# Questions on a Minibinder for a DUF3253 Domain-Containing Protein

The target is a DUF3253 domain-containing protein from bacteria.

Target sequence: MPDSGKISSAIDELLAERNEGATICPSEVARALGGDTWRDLMQPVREVAAARAERGDLTVTRRGEGVDARNPGGPIRLGRPRPGP

Starting binder sequence: QNYDFDLSEKQVKAAYDYLKKYYKEEIENPDKYYGKDSKISKKDKKEFLKFLKSGKPTPEKMNKIINKFGDMFDDSVFDILDQ

Predicted starting complex, target first:
């Protein structure tokens, strides 16, 4: 099981491959780290994403609205934080 | 992808409803969700949207969609398909 640091780095690597406004699904992170075992990584990825969003280091949205990555209710998107003022 | 789920009618309907509820808007607006460098082809977008309008998917059609698009989906779809 990859640790939270490895999960966090994978999020950053995947977002860095995309243009600035793009988002990713947590399953992309899980698949990159876990291959065929990716489904077991989904909850750990959500937990890392939630912690980073609490610090302002990541955005987490559902249908364009900010949400807690741990809450049920459908797929979420992970994105870079907005630039400060 | 090489998925071949043995799907009940209940599983097919549940997965279909989930995909329609949550992925229709994303596929209709790929720049918004996936970015301008998205690699979803116009043909694939049309195929997925046609599937979401069908209303009565068969197990065969569901497996085809999962094999083609499954890497885009979260775990909930697969949880339904494995029940």

Nothing here has been measured in a laboratory: the structures are computed, and each effect is called from a structure prediction model's own scoring of the interface.

## D75E

What happens when binder residue Asp75, on helix 5, becomes glutamate, which keeps the negative charge but adds length?

This design ranks worse than the starting sequence, which remains the parent sequence. Asp75 packs against the target's Trp38 and Met42 and forms a salt bridge with its Arg46, and Glu75 does all of this too. The one listed loss is elsewhere, a backbone-to-backbone hydrogen bond between binder Tyr33 and target Thr23. The contacts at position 75 itself do not explain the drop.

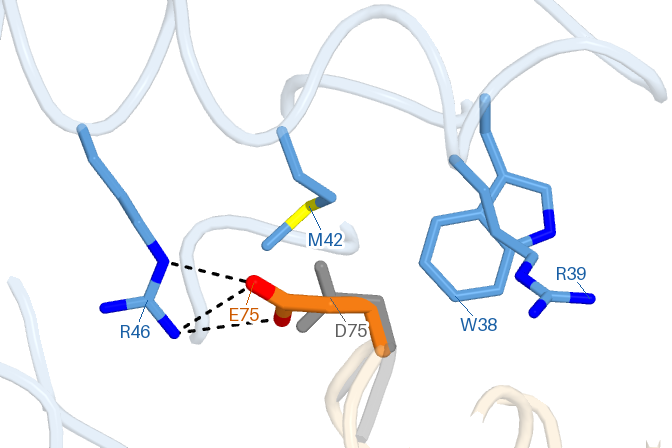
Close-up of D75E, with the old side chain in gray, the new one in orange and target residues Trp38, Arg39, Met42 and Arg46 in blue. Each close-up shows one of several predicted models, with close polar atoms joined by dashes; the text goes by what most predictions agree on, which may be fewer bonds.

## Y22L

Binder Tyr22 sits on helix 1. Can leucine, which is greasy but has neither ring nor hydroxyl, replace it?

The mutation is predicted to destabilize the complex severely, and the parent sequence is kept. Tyr22 packs on the target's Gly73, Gly74 and Pro75, and its side chain hydrogen-bonds to the backbone of Gly73. With Leu22 the model finds no placement it trusts, so there are no new contacts to compare. Leucine cannot make a side-chain hydrogen bond, which probably contributes to the loss.

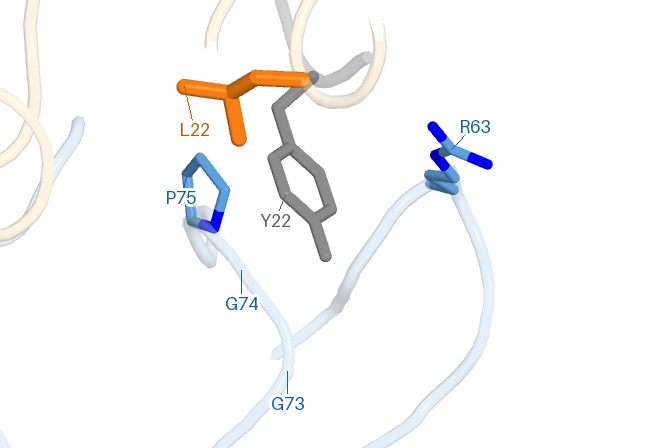
Close-up of Y22L, laid onto the parent's pose, with target residues Arg63, Gly73, Gly74 and Pro75.

## Y18H and D71Q

Two mutations arrive together: Tyr18 on helix 1 becomes histidine, and Asp71 on helix 4 becomes glutamine, losing its charge. Does the pair help or hurt?

Predicted affinity rises, and both mutations are carried into a new parent sequence. His18 still packs on target Pro75, as Tyr18 did. Asp71 gives up its packing and salt bridge with target Arg31, while Gln71 makes a hydrogen bond to Arg31 through its backbone. Elsewhere, binder Asp74 gains a salt bridge with target Arg46, but Lys21 loses its backbone hydrogen bond to Arg63 and now lies near that like charge, and Tyr22 no longer packs on Gly73. The new Asp74 bridge may help, but the contacts cannot divide the credit between the two mutations.

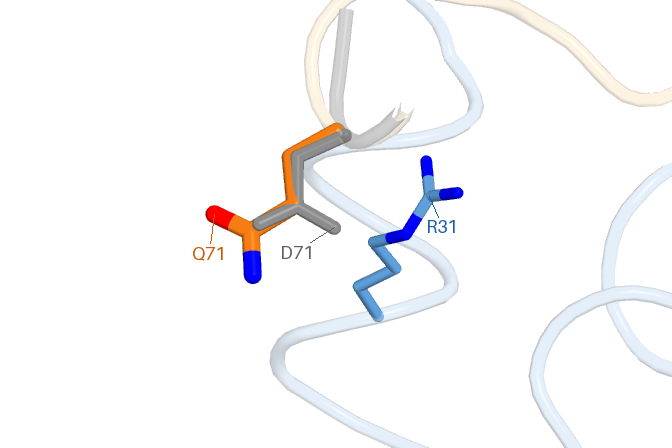
Close-up of D71Q, with target residue Arg31.

## D75K

Position 75 again, this time with its charge reversed: what does lysine do there?

It is predicted to impair binding, so the parent sequence does not change. Lys75 still packs on the target's Trp38 and Met42, and adds Arg39. What disappears is the salt bridge with Arg46, and the new positive charge sits close to Arg39. Tyr22 picks up packing on Arg62, but this does not make up the difference. The likely reason is charge: a lysine is poorly suited to a patch that already holds arginines.

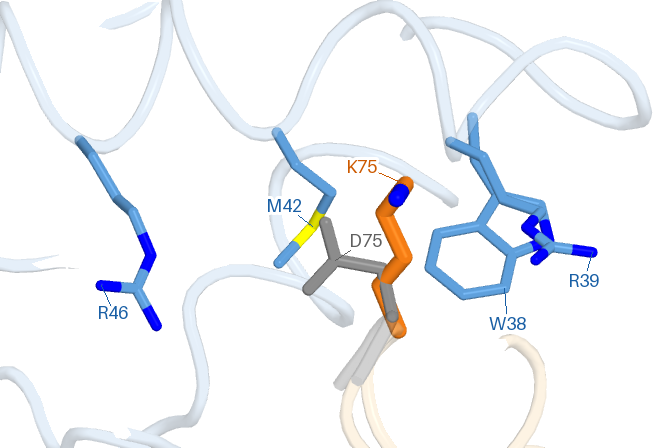
Close-up of D75K, with target residues Trp38, Arg39, Met42 and Arg46.

## D37N and F78L

Asp37, in a loop, becomes asparagine, while Phe78, on helix 5, becomes leucine. How does the complex respond?

This design ranks far worse, and the parent sequence stands. Asp37 makes only slight contact with the target's Glu17, Arg18 and Asn19, whereas Phe78 packs on Trp38. With both mutations in place the model offers no pose worth reading. Losing an aromatic ring beside a tryptophan is the more plausible cause, but the two changes are not separated here.

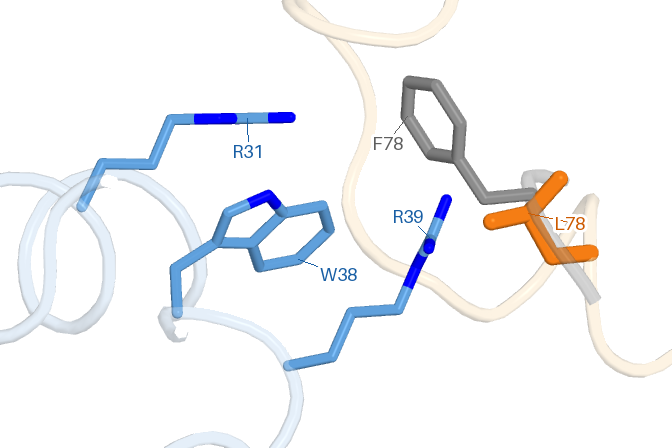
Close-up of F78L, with target residues Arg31, Trp38 and Arg39.

## E26R and K32V

Glu26 on helix 1 becomes arginine, and Lys32 on helix 2 becomes valine. Both mutations alter charge; what is the result?

Predicted affinity falls sharply, and neither mutation is kept. In the parent sequence Glu26 forms a salt bridge with target Arg77, while Lys32 has only marginal contact with Gly21. No reliable pose survives the double change. Arg26 would bring a positive charge to face another, so it is the likelier culprit, though K32V cannot be cleared.

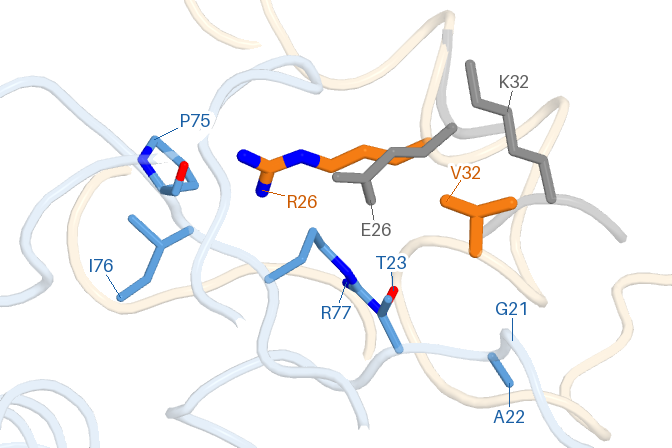
Close-up of K32V and E26R, laid onto the parent's pose, with target residues Gly21, Ala22, Thr23, Pro75, Ile76 and Arg77.

## D37N and D75E

D37N and D75E have each appeared before, one in a pair and one alone. What do they do together in the current parent sequence?

Hardly anything: the design ranks level with its parent, which is retained. Asn37 gains a side-chain hydrogen bond to the backbone of target Glu17, where Asp37 had only slight contacts. Glu75 keeps the packing on Trp38 and Met42 and the salt bridge with Arg46. Tyr22 also packs on Arg62. Since D37N is tolerated in this pairing, suspicion for the earlier collapse shifts further towards F78L.

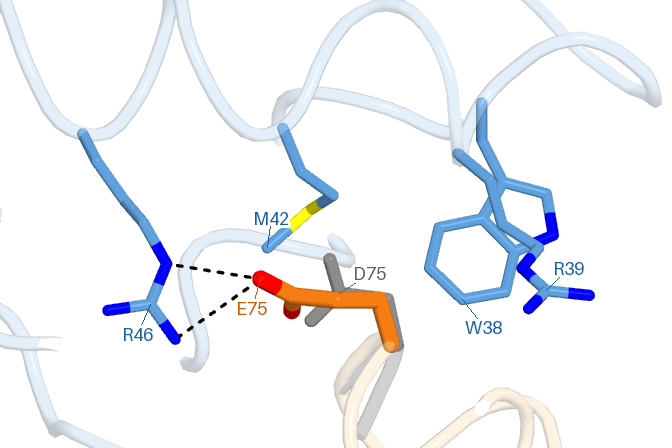
Close-up of D75E, with target residues Trp38, Arg39, Met42 and Arg46.

## Y23F and Y33W

Two tyrosines change: Tyr23 on helix 1 loses its hydroxyl as phenylalanine, and Tyr33 on helix 2 becomes the bulkier tryptophan. Is aromatic-for-aromatic a safe trade?

Not here: the pair is predicted to destabilize the complex by a wide margin, and the parent sequence is unchanged. Yet the contacts look healthy. Phe23 still packs on target Pro75, and Trp33 keeps its backbone hydrogen bonds to Thr23 while adding packing and a backbone hydrogen bond to Arg77. The only listed loss is the salt bridge between binder Asp74 and target Arg46, which seems too little to account for so large a fall.

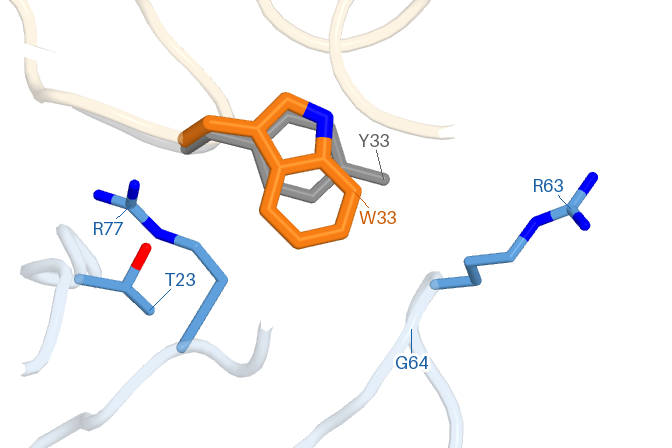
Close-up of Y33W, with target residues Thr23, Arg63, Gly64 and Arg77.

## S76H

Ser76 is a small polar residue on helix 5. What does a histidine ring do in its place?

It ranks better, and S76H joins the parent sequence. Ser76 has only a glancing contact with target Pro75, while His76 packs on both Gly74 and Pro75. Tyr22 gains packing on Arg62 as well. A larger, aromatic side chain probably covers this glycine-proline loop better than serine can.

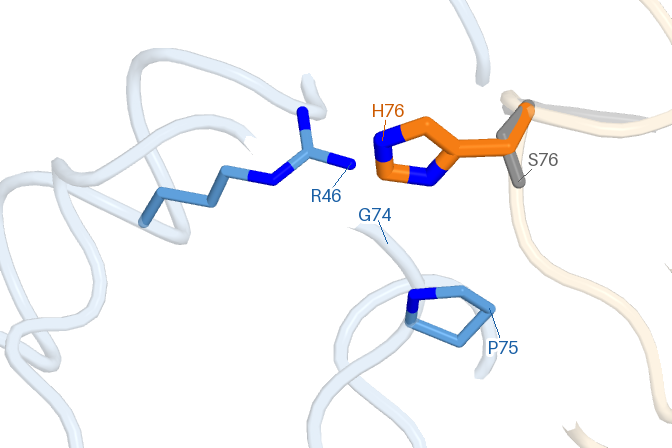
Close-up of S76H, with target residues Arg46, Gly74 and Pro75.

## K21R

Lys21, on helix 1, becomes arginine, with the positive charge preserved. Does the swap matter?

The design scores on a par with its parent, so the mutation is not adopted. Lys21 packs on target Arg63 despite the like charge nearby, and Arg21 does exactly the same. Similar chemistry giving a similar result is unsurprising.

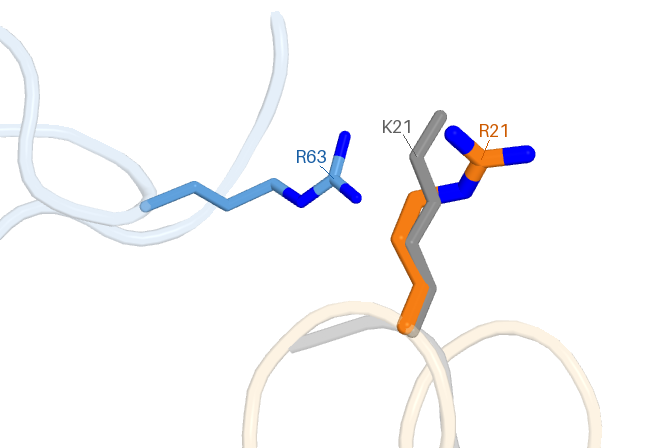
Close-up of K21R, with target residue Arg63.

## Y22R and D75E

Tyr22 is tested again, now as arginine, alongside D75E. Can a long, charged side chain serve at position 22?

Predicted binding collapses, and the parent sequence remains in place. Tyr22 now packs on the target's Arg62, Arg63, Gly74 and Pro75 and hydrogen-bonds through its side chain to the backbone of Gly73. Neither replacement can be read in a confident pose. Putting arginine beside Arg62 and Arg63 is probably the main fault, since D75E was tolerated alongside D37N, but this design does not isolate it.

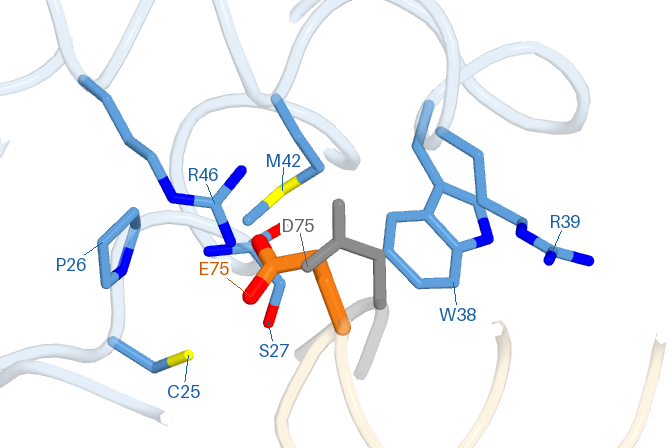
Close-up of D75E, laid onto the parent's pose, with target residues Cys25, Pro26, Ser27, Trp38, Arg39, Met42 and Arg46.

## K21V

If Lys21 sits near a like charge, does removing its own charge with valine bring a benefit?

No clear change is predicted, and the lysine stays. Val21 still packs on target Arg63, and the like-charge contact is gone. Since arginine and valine both match lysine, the packing they share may matter more than the charge.

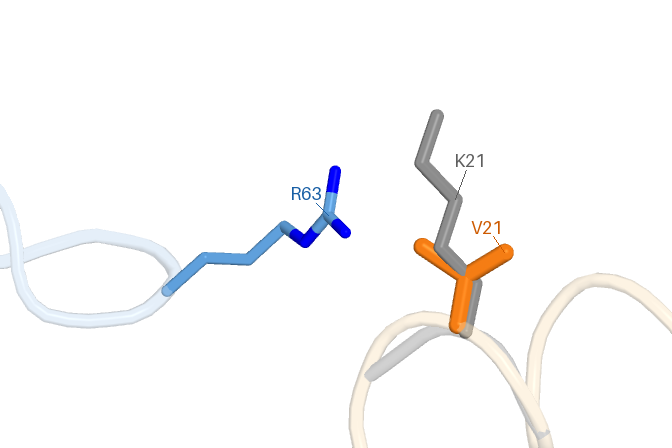
Close-up of K21V, with target residue Arg63.

## H76K

His76 is now part of the parent sequence. Would a flexible, positively charged lysine do as well?

It ranks worse, and His76 is retained. Lys76 packs on target Gly73 and Gly74 and hydrogen-bonds to the backbone of Gly73, but it loses the packing on Pro75 and comes close to the like charge of Arg46. Binder Gln71 and Phe73 also lose their backbone hydrogen bonds to Arg31. Repulsion from Arg46 is a reasonable explanation.

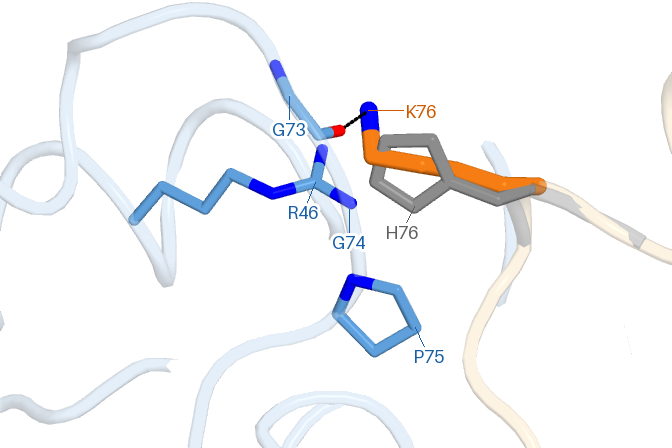
Close-up of H76K, with target residues Arg46, Gly73, Gly74 and Pro75.

## Y23G and D79F

Tyr23 on helix 1 shrinks to glycine, while Asp79 on helix 5 swaps its charge for the ring of phenylalanine. What follows?

The design ranks far worse and the parent sequence holds. Tyr23 packs on target Pro75, and Asp79 forms a salt bridge with Arg39. Glycine has no side chain to pack and phenylalanine no charge to pair, so both contacts would be expected to go. Without a confident pose, their shares in the damage stay unknown.

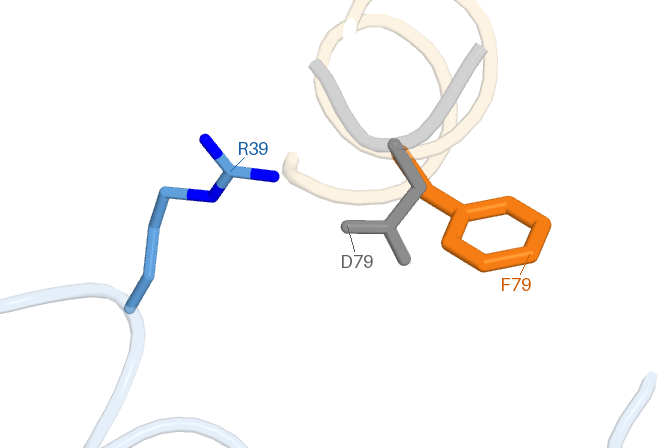
Close-up of D79F, laid onto the parent's pose, with target residue Arg39.

## E26D and D82S

Glu26 on helix 1 is shortened to aspartate, and Asp82 on helix 5 becomes uncharged serine. Are these gentle changes?

They are predicted to impair binding badly, and neither is kept. Asp26 holds the salt bridge with target Arg77 but no longer packs on it. Ser82 exchanges a salt bridge with Arg39 for a faint contact. Tyr33 loses its backbone hydrogen bonds to Thr23, though it now packs on Arg77, and Tyr22 stops packing on Arg62. The lost charge pairing at 82 may contribute, but the blame cannot be apportioned.

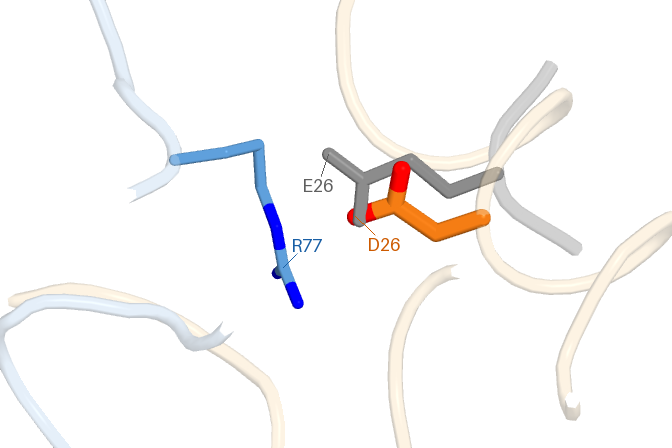
Close-up of E26D, with target residue Arg77.

## Y22T

Threonine keeps a hydroxyl at position 22 but drops the ring. Is the hydroxyl enough?

It is not: predicted affinity falls steeply, and Tyr22 stays. The tyrosine's packing on the target's Arg62, Arg63, Gly74 and Pro75, and its side-chain hydrogen bond to the Gly73 backbone, have no readable counterpart, because no trustworthy pose emerges. Threonine is probably too small to replace the tyrosine's packing.

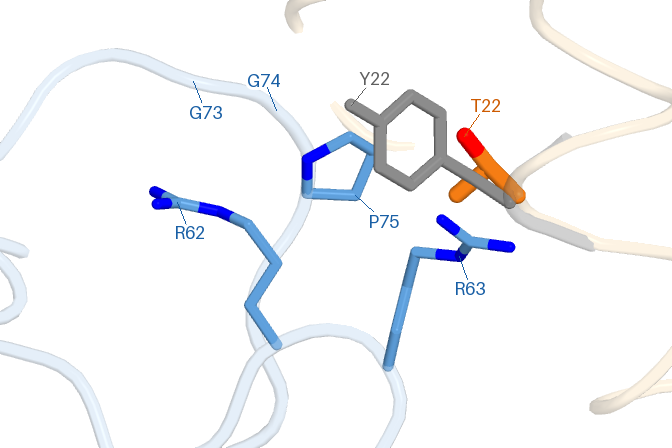
Close-up of Y22T, laid onto the parent's pose, with target residues Arg62, Arg63, Gly73, Gly74 and Pro75.

## D82E

Asp82 changes once more, this time to glutamate, which keeps the charge. Does the extra length matter?

The result is a near tie, and the parent sequence keeps its aspartate. Glu82 preserves the salt bridge with target Arg39. Glu26 no longer packs on Arg77, with no evident cost to the ranking. Retained charge pairing fits the neutral result.

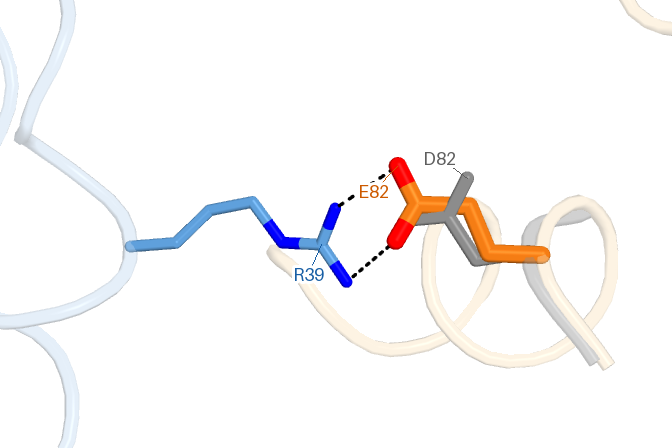
Close-up of D82E, with target residue Arg39.

## The best design

The best design is the starting sequence with Y18H, D71Q and S76H, and it ranks far better than the start.

Final binder sequence: QNYDFDLSEKQVKAAYDHLKKYYKEEIENPDKYYGKDSKISKKDKKEFLKFLKSGKPTPEKMNKIINKFGQMFDDHVFDILDQ

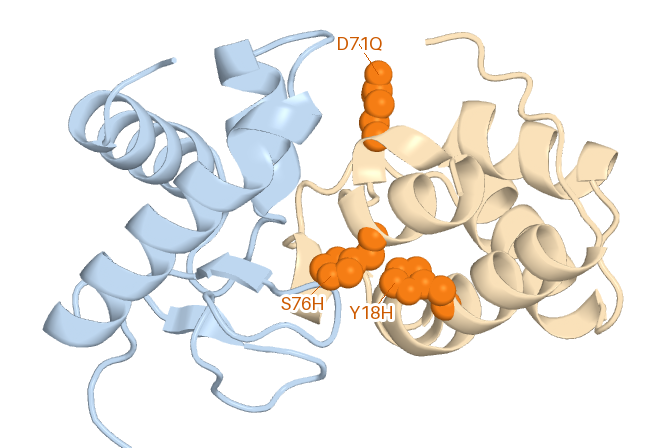
The whole final complex, with the target in pale blue, the binder in pale orange and the side chains that differ from the start as orange spheres.

## What this target wants from a binder

The predictions favor a tyrosine at position 22 above all. It lies against the target's loop around Gly73, Gly74 and Pro75, and leucine and threonine each fail there alone, as does arginine in a pair. Ring and hydroxyl together appear to be needed.

Close by, position 76 favors histidine over both serine and lysine. Position 18 accepts histidine, although its benefit was never separated from that of D71Q.

The target's arginines favor acidic partners. At position 75, aspartate is preferred to lysine, while glutamate gives mixed results. At 82, either acid serves. Glu26 and Asp79 also pair with arginines, but their replacements were tested only in combinations, so their importance is likely rather than shown. The same doubt covers Phe78 against Trp38, and Tyr23 and Tyr33.

Position 21 is forgiving: lysine, arginine and valine rank alike. Elsewhere, the predictions advise against placing new positive charge near Arg39 or Arg46, and against trimming Tyr22. They also caution that intact contacts do not guarantee a good ranking.